# What Does This Face of Carbonic Anhydrase Ask of a Binder?

The target is a carbonic anhydrase from Actinomycetota, an enzyme family that interconverts carbon dioxide and bicarbonate. The chosen site poses a mixed chemical problem: acidic side chains sit close to arginines, a few greasy residues lie between them, and strands and loops offer polar backbone. A binder must satisfy charge, grease and hydrogen bonds together.

Target sequence: MVVVFEELLQGNKEYCQSFDLGSLDAKAKKGLGLVTCIDTRIEPLTMLGIAPGDAKILRNAGGRVTQDVERSLVLATTFLGVKYIVVMHHSQCALANSSDEKVRSDLNESQLAATKDWEFLTMPDPMEALRQDVARLRAFDGLKGSIDIEGWLYNVRSGQIDRVIPFDQDTN

Starting binder, a 63-residue minibinder: REDLEAARDEDWGFWLRLLLAAMDRFPEDAEAYRALYNAIAGSGEISDEDYEEAVRVYRRLRA

Predicted starting complex, target first:
Amino acid sequence: MVVVFEELLQGNKEYCQSFDLGSLDAKAKKGLGLVTCIDTRIEPLTMLGIAPGDAKILRNAGGRVTQDVERSLVLATTFLGVKYIVVMHHSQCALANSSDEKVRSDLNESQLAATKDWEFLTMPDPMEALRQDVARLRAFDGLKGSIDIEGWLYNVRSGQIDRVIPFDQDTN
Amino acid sequence: REDLEAARDEDWGFWLRLLLAAMDRFPEDAEAYRALYNAIAGSGEISDEDYEEAVRVYRRLRA
Repeated sequence: MVVVFEELLQGNKEYCQSFDLGSLDAKAKKGLGLVTCIDTRIEPLTMLGIAPGDAKILRNAGGRVTQDVERSLVLATTFLGVKYIVVMHHSQCALANSSDEKVRSDLNESQLAATKDWEFLTMPDPMEALRQDVARLRAFDGLKGSIDIEGWLYNVRSGQIDRVIPFDQDTN
Repeated sequence: REDLEAARDEDWGFWLRLLLAAMDRFPEDAEAYRALYNAIAGSGEISDEDYEEAVRVYRRLRA
């Protein structure tokens, strides 16, 4: 929709009128790297009471730990001030309790051809998916430093977060 | 002391942590507890039926 793009740019003109973030650098001032879903109900900064510049926010479908997430976190822990990581999945996720076969059943011929042999990283067992994602990062030697890594679950119905997989050295 | 009805809708995470503990404590029943965990985690709520089962899990852990 062409009108939608013009409206977004008008919103940006308004944003510029009160813009005051120009002194921030690229480092995460609070040391947080967050990996989470693209779900539109997640607002990472406001839900944690933090501000622009405080954290690195990585998002993909499902909040999954992929090779590209690993690549980004190598850079984030090495150069961008990330000192601890949270993988956060959420309730009512489109990929939860689903399978790659179910995803493919809704794709048209062009989409199927373009995504032949893909893994969509659906989560038939959502609890296991979070455990595997956290375990993958904890076992990954490419992160700089001793990085505490947790797994969280965000409830899109209430805004509540639970620390499903806390790190071993600090239990709340 | 059991004040579980007060906690039912106010602390969704309590039930998730409870079920994780139950899976560790009672590995012979871990598959059933995982299914209940995934139901509560997935919906973002706790149905009457799931609540009754979760309360039984709470009591088992305290026994």

Three binder regions meet the target. Helix 2 lies near target strand residues L153 to N155 and Q160 to V164. Helix 3 faces D125 to E128. The loop after helix 3 reaches N155 and R157. All structures and outcomes below are computed, not measured, so experiments might disagree.

Each variant is compared with the running best, which at first is the starting binder.

## 1. D11W and A41S

Binder D11, in the loop before helix 2, lightly touches the target's Q160. Binder A41, on helix 3, has slight contact with the target's S91 and L153. What happens when D11 becomes a large aromatic and A41 gains a small hydroxyl?

This variant is predicted to weaken binding, so the running best stays. The model gives no dependable placement for either new side chain, so contacts cannot explain the result. Tryptophan's bulk may be hard to fit here, but the two mutations are not separated.

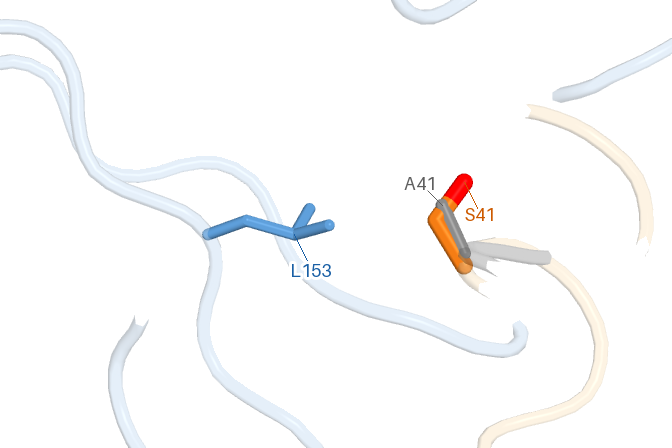
Close-up of A41S near the target's L153, with the old side chain gray, the new one orange and the target blue. Here and below, any dashes link polar atoms that lie close in one sampled model; the text goes by what most predictions agree on, which may be fewer bonds.

## 2. E10Q, R34L and A41L

Binder R34, on helix 3, forms salt bridges with the target's D125 and E128 and lies against M127, although the target's R131, also positive, is close. E10, on helix 1, bonds to Q160 through its backbone, and A41 makes only light contact. Can leucine replace R34 while E10 loses its charge and A41 grows?

Predicted binding is sharply reduced, and the running best is kept. No reliable interface is modelled. A likely contributor is R34L, since leucine has no charge to offer two acidic residues, but the other mutations could share the blame.

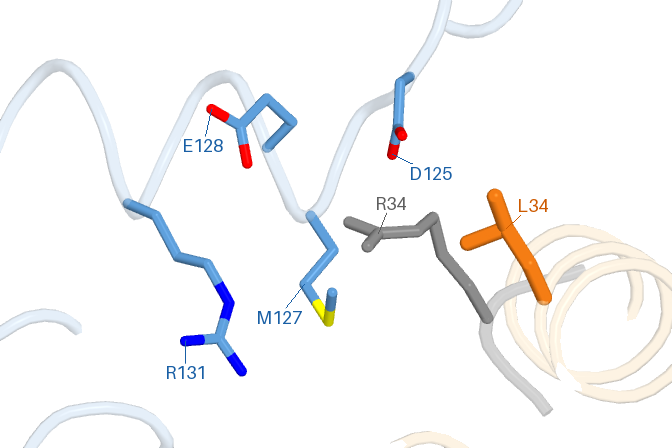
Close-up of R34L with the target's D125, M127, E128 and R131.

## 3. G13Y, N38M and E45Y

On helix 3, binder N38 hydrogen-bonds to the target's D125 and to the backbone of M127, and rests on P126. E45, in the following loop, has a salt bridge with R157. G13, on helix 2, grazes Q160 and D162. What if all three become larger and less polar?

The variant is predicted to destabilize the complex severely, so it is not carried forward. Again the new contacts cannot be read. Methionine cannot replace asparagine's side-chain hydrogen bonds, which may matter, though nothing here isolates N38M.

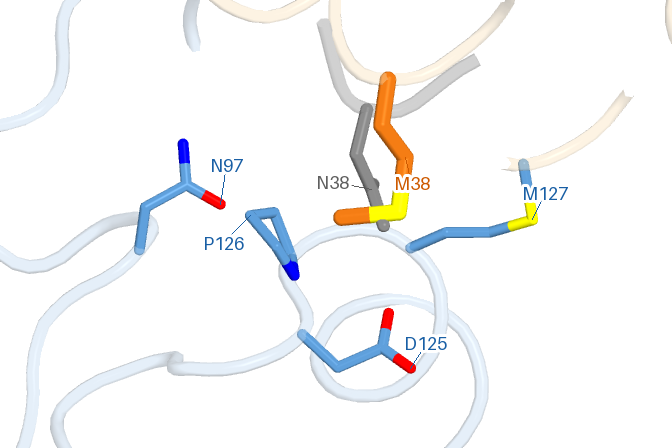
Close-up of N38M with the target's N97, D125, P126 and M127.

## 4. G13S and L16Q

Both positions are on helix 2. Binder G13 lightly meets the target's Q160 and D162, while L16 skims L153 and D162. Does more polarity suit this stretch?

It is expected to hurt binding, and the running best is unchanged. The new side chains have no trustworthy placement. Glutamine gives up leucine's greasy character, one possible reason, but serine at position 13 cannot be excluded.

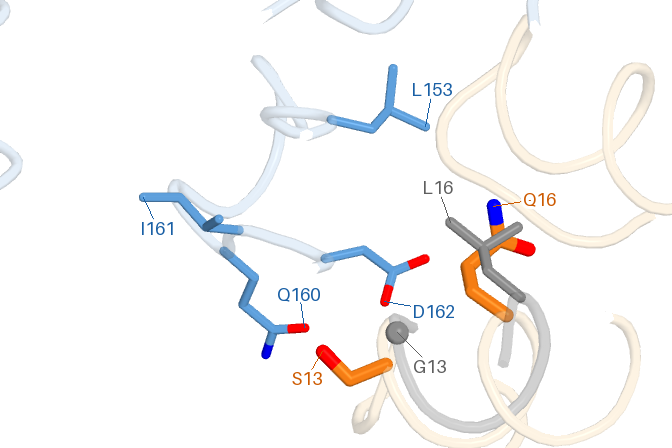
Close-up of G13S and L16Q with the target's L153, Q160, I161 and D162.

## 5. G13H and R17K

Binder R17, on helix 2, makes a salt bridge with the target's D162, which G13 only grazes. How does the site respond to a histidine at 13 and a lysine, still positive, at 17?

Predicted binding is essentially unchanged, so the running best stays. H13 hydrogen-bonds to D162 and lies against it. K17 keeps the salt bridge and adds a side-chain bond to the backbone of R163, while L16 also settles on D162. Against that, the backbone bonds from E10 and W12 to Q160 disappear, as does W12's packing on Y154. These gains and losses may roughly cancel.

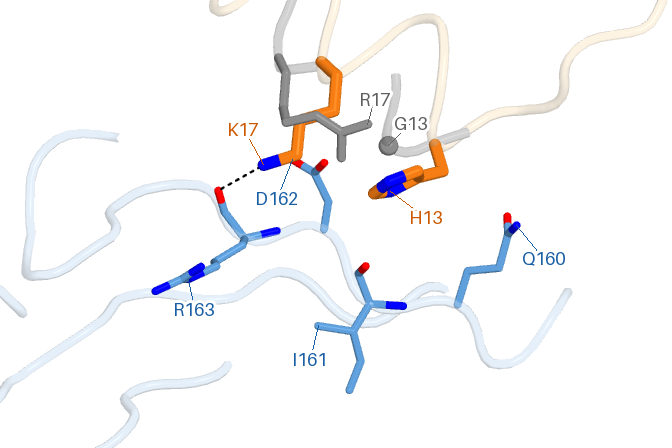
Close-up of R17K and G13H with the target's Q160, I161, D162 and R163.

## 6. R17Q, G42T and E52R

Binder R17 still holds its salt bridge with the target's D162. G42, near the end of helix 3, shares a backbone-to-backbone hydrogen bond with Q92. E52, on helix 4, has no steady target contact. What follows when 17 becomes neutral, 42 gains a side chain and 52 reverses its charge?

The variant is predicted to strengthen binding and becomes the new running best. Q17 hydrogen-bonds to D162 and to the backbone of R163. T42 keeps the bond to Q92 and adds one to N97, while R52 remains away from the target. Threonine offers a polar side chain where glycine had none, which may help, but the three mutations arrive together.

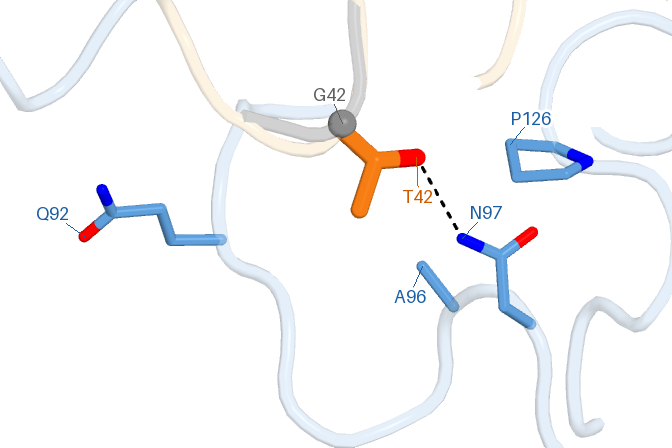
Close-up of G42T with the target's Q92, A96, N97 and P126.

## 7. E10K, L20I and N38D

In the running best, binder L20, on helix 2, packs against the target's M127 and V164. N38 still bonds to D125 and the backbone of M127, and E10 bonds to Q160 through its backbone. Are a reversed charge at 10, a reshaped greasy side chain at 20 and an acid at 38 tolerated?

Predicted binding is reduced, so none of the three is kept. I20 retains both greasy contacts, and W12 now also touches D162. K10 has no steady contact, and D38 sits near D125 without the bonds N38 made. Repulsion between those two negative charges is a plausible cause, though not an isolated one.

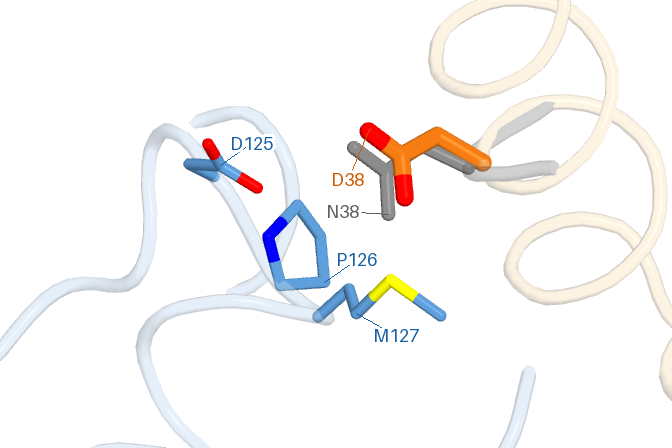
Close-up of N38D with the target's D125, P126 and M127.

## 8. L20I and G44S

Binder L20 packs on the target's M127 and V164, and G44, in the loop after helix 3, uses its backbone to hydrogen-bond to N155. Can the leucine be reshaped while the glycine gains a small side chain?

This pair is predicted to diminish binding greatly, and the running best remains. No firm placement emerges for either residue. Isoleucine is as greasy as leucine, so polarity offers no explanation there, and the contacts do not show which mutation matters.

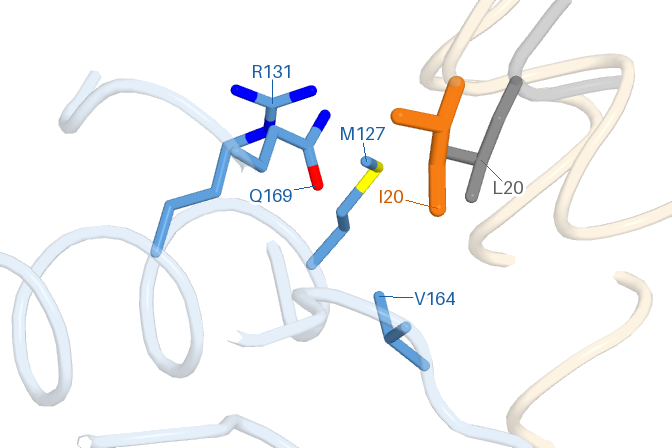
Close-up of L20I with the target's M127, R131, V164 and Q169.

## 9. D11Q and G13A

Binder D11 lightly touches the target's Q160, and G13 does the same to Q160 and D162. What does removing one charge and adding one methyl group do?

Predicted binding is about the same, so the running best is retained. Q11 has no lasting contact, while A13 now rests on D162. Both changes are small and sit where contact was already thin, which probably explains the muted effect.

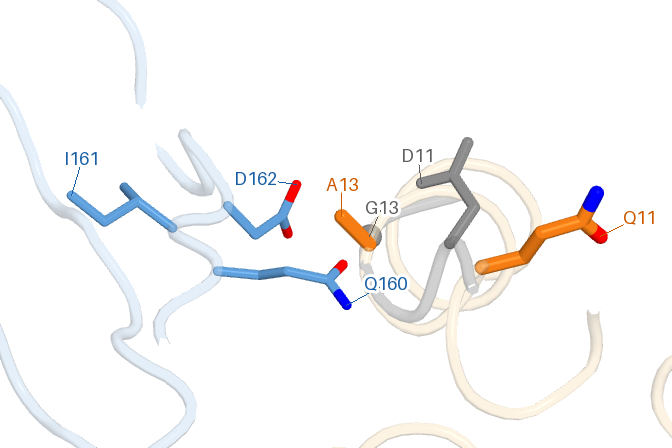
Close-up of G13A and D11Q with the target's Q160, I161 and D162.

## 10. A7K, M23I and R56E

Binder M23, on helix 2, packs on the target's M127. A7, on helix 1, and R56, on helix 4, have no steady target contact. What do a new greasy shape at 23 and two charge changes away from the interface achieve?

The variant is predicted to boost binding and replaces the running best. Yet I23 still packs on M127, and K7 and E56 still lack target contacts. The listed contacts therefore do not explain the gain, and no single mutation can claim it.

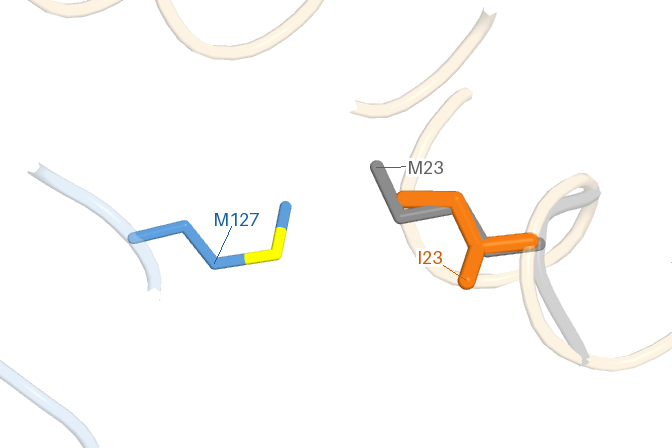
Close-up of M23I with the target's M127.

## 11. W12L, Q17N and T42N

Binder W12, on helix 2, covers the target's L153, Y154 and N155 and makes a backbone bond to Q160. Q17 bonds to D162 and the backbone of R163, and T42 bonds to Q92 and N97. Can smaller or reshaped side chains do the same work?

Predicted binding falls sharply, and the running best stands. L12 only brushes N155 and D162, and N17 merely grazes R163 and V164. N42, by contrast, keeps both of T42's bonds. The backbone bonds from E10 and W12 to Q160 are gone. Leucine is smaller than tryptophan and has no aromatic ring, a likely factor, but Q17N may contribute too.

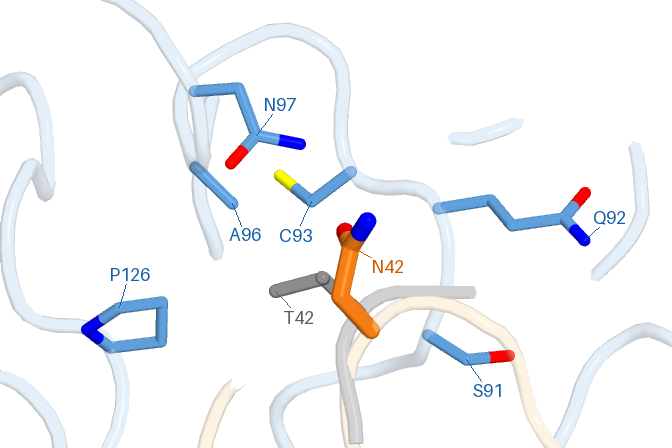
Close-up of T42N with the target's S91, Q92, C93, A96, N97 and P126.

## 12. L20M, N38E and A41Q

Binder L20 packs on the target's M127 and V164, N38 bonds to D125 and the backbone of M127, and A41 lightly touches S91 and L153. Is there room for a flexible methionine, a longer acid and a longer amide?

The combination is predicted to destabilize the complex strongly, so the running best does not move. The model finds no dependable interface. Glutamate would bring a negative charge towards D125, a reasonable suspect, but the other two mutations remain possible causes.

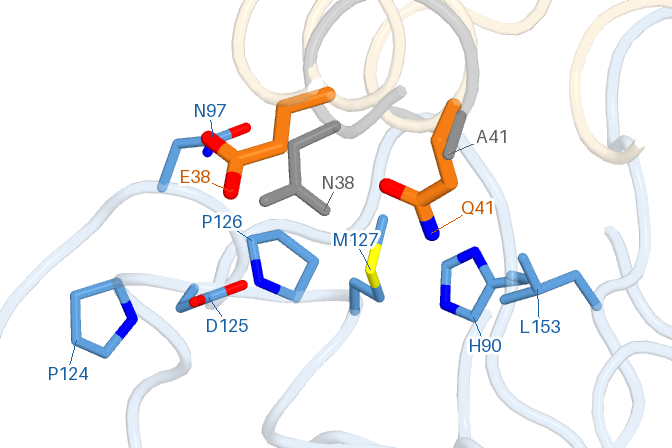
Close-up of N38E and A41Q with target residues including N97, D125, P126, M127 and L153.

## 13. E10D, Y37P and G44L

Binder Y37, on helix 3, packs on the target's M127. E10 and G44 use their backbones to bond to Q160 and N155. What if the acid shortens, the tyrosine becomes proline and the glycine becomes leucine?

The variant is expected to hurt binding badly and is set aside. Its new contacts cannot be resolved. Proline lacks the aromatic ring that lay on M127, which may contribute, but the mutations are not tested separately.

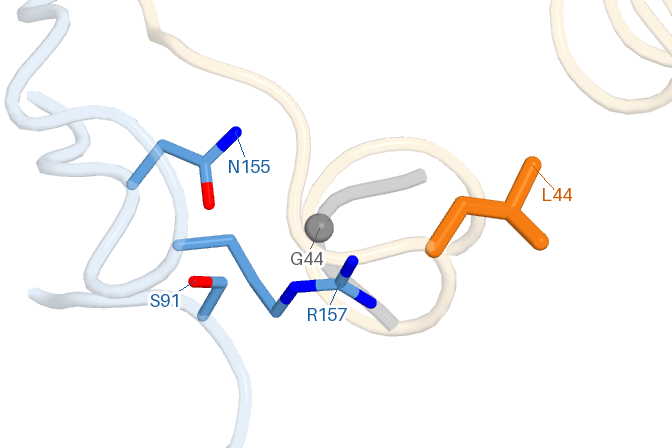
Close-up of G44L, with the variant laid onto the earlier design's pose, near the target's S91, N155 and R157.

## 14. A39S and E45V

Binder E45, in the loop after helix 3, has a salt bridge with the target's R157. A39, on helix 3, has no steady target contact. What happens if the acid becomes a greasy valine and A39 gains a hydroxyl?

The variant is predicted to stabilize the complex and becomes the running best. V45 packs against R157, while S39 still touches nothing steadily. Valine may rest on the greasy part of arginine's long side chain, making up for the lost charge pair. A39S could also play a part.

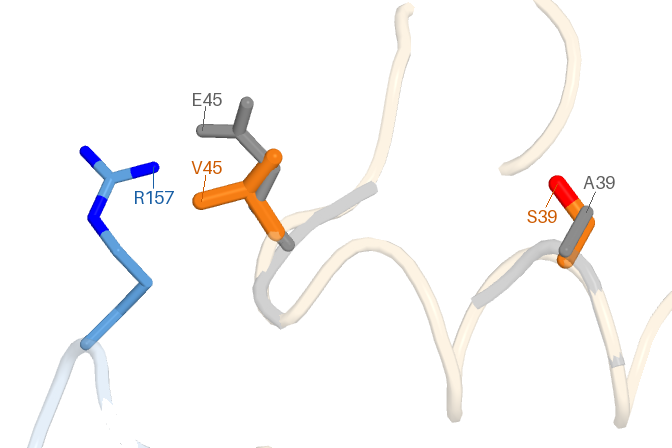
Close-up of E45V and A39S with the target's R157.

## 15. E10Y and W12T

Binder E10 bonds to the target's Q160 through its backbone. W12 does likewise and also covers L153, Y154 and N155. Can an aromatic ring at 10 offset a small polar residue at 12?

Predicted binding is greatly reduced, so the running best is kept. Y10 finds no steady contact. T12 gains a hydrogen bond to N155 but loses W12's broad packing and backbone bond. Threonine is probably too small to cover this surface, though E10Y may add to the damage.

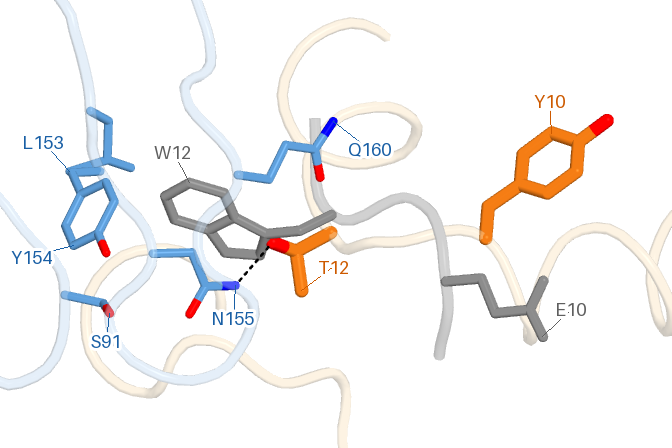
Close-up of W12T and E10Y with the target's S91, L153, Y154, N155 and Q160.

## 16. A6K and Y51F

Binder A6, on helix 1, and Y51, on helix 4, have no steady contact with the target. Does adding a charge at one and removing a hydroxyl at the other matter?

Predicted binding is unchanged, and the running best stays in place. Neither K6 nor F51 gains a steady contact, which fits the flat result.

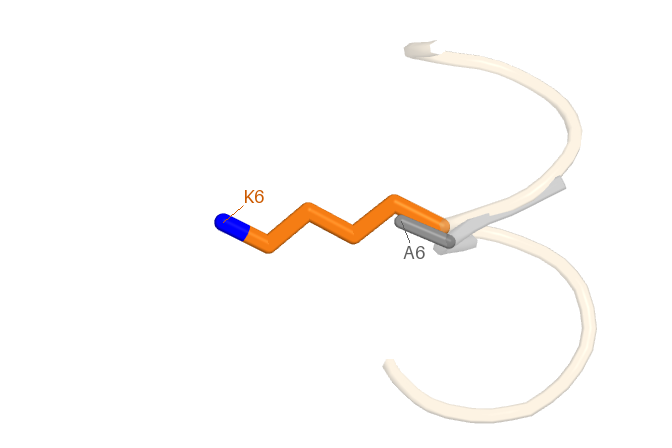
Close-up of A6K, where no target residue is close enough to be drawn.

## What the site wants

The overall best is the design from variant 14, predicted to bind far better than the starting binder.

Final binder: REDLEAKRDEDWGFWLQLLLAAIDRFPEDAEAYRALYNSIATSGVISDEDYREAVEVYRRLRA

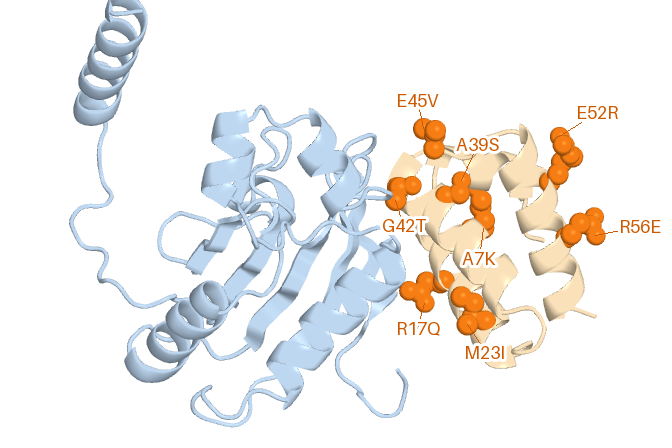
The whole final complex, with the target pale blue, the binder pale orange and the side chains that differ from the start shown as orange spheres.

The predictions favor a large aromatic at binder position 12, covering the target's L153 to N155; both smaller replacements came with large predicted losses. Position 17 suits a side chain that reaches D162 and the backbone of R163. Glutamine does so in the final design, and lysine also managed it.

On helix 3, keep a positive charge at 34 for D125 and E128, and a neutral hydrogen-bonding asparagine at 38. Acids at 38 are best avoided beside D125. Y37, L20 and I23 supply grease around M127 and V164, and T42 adds a polar contact with N97. In the loop, valine at 45 is favored against R157, and glycine at 44 is the safer choice.

Some doubt remains, because every variant combined mutations. Changes at 10, 20, 41 and 44 appeared only in losing combinations, so caution there is sensible, but the cause is unproven.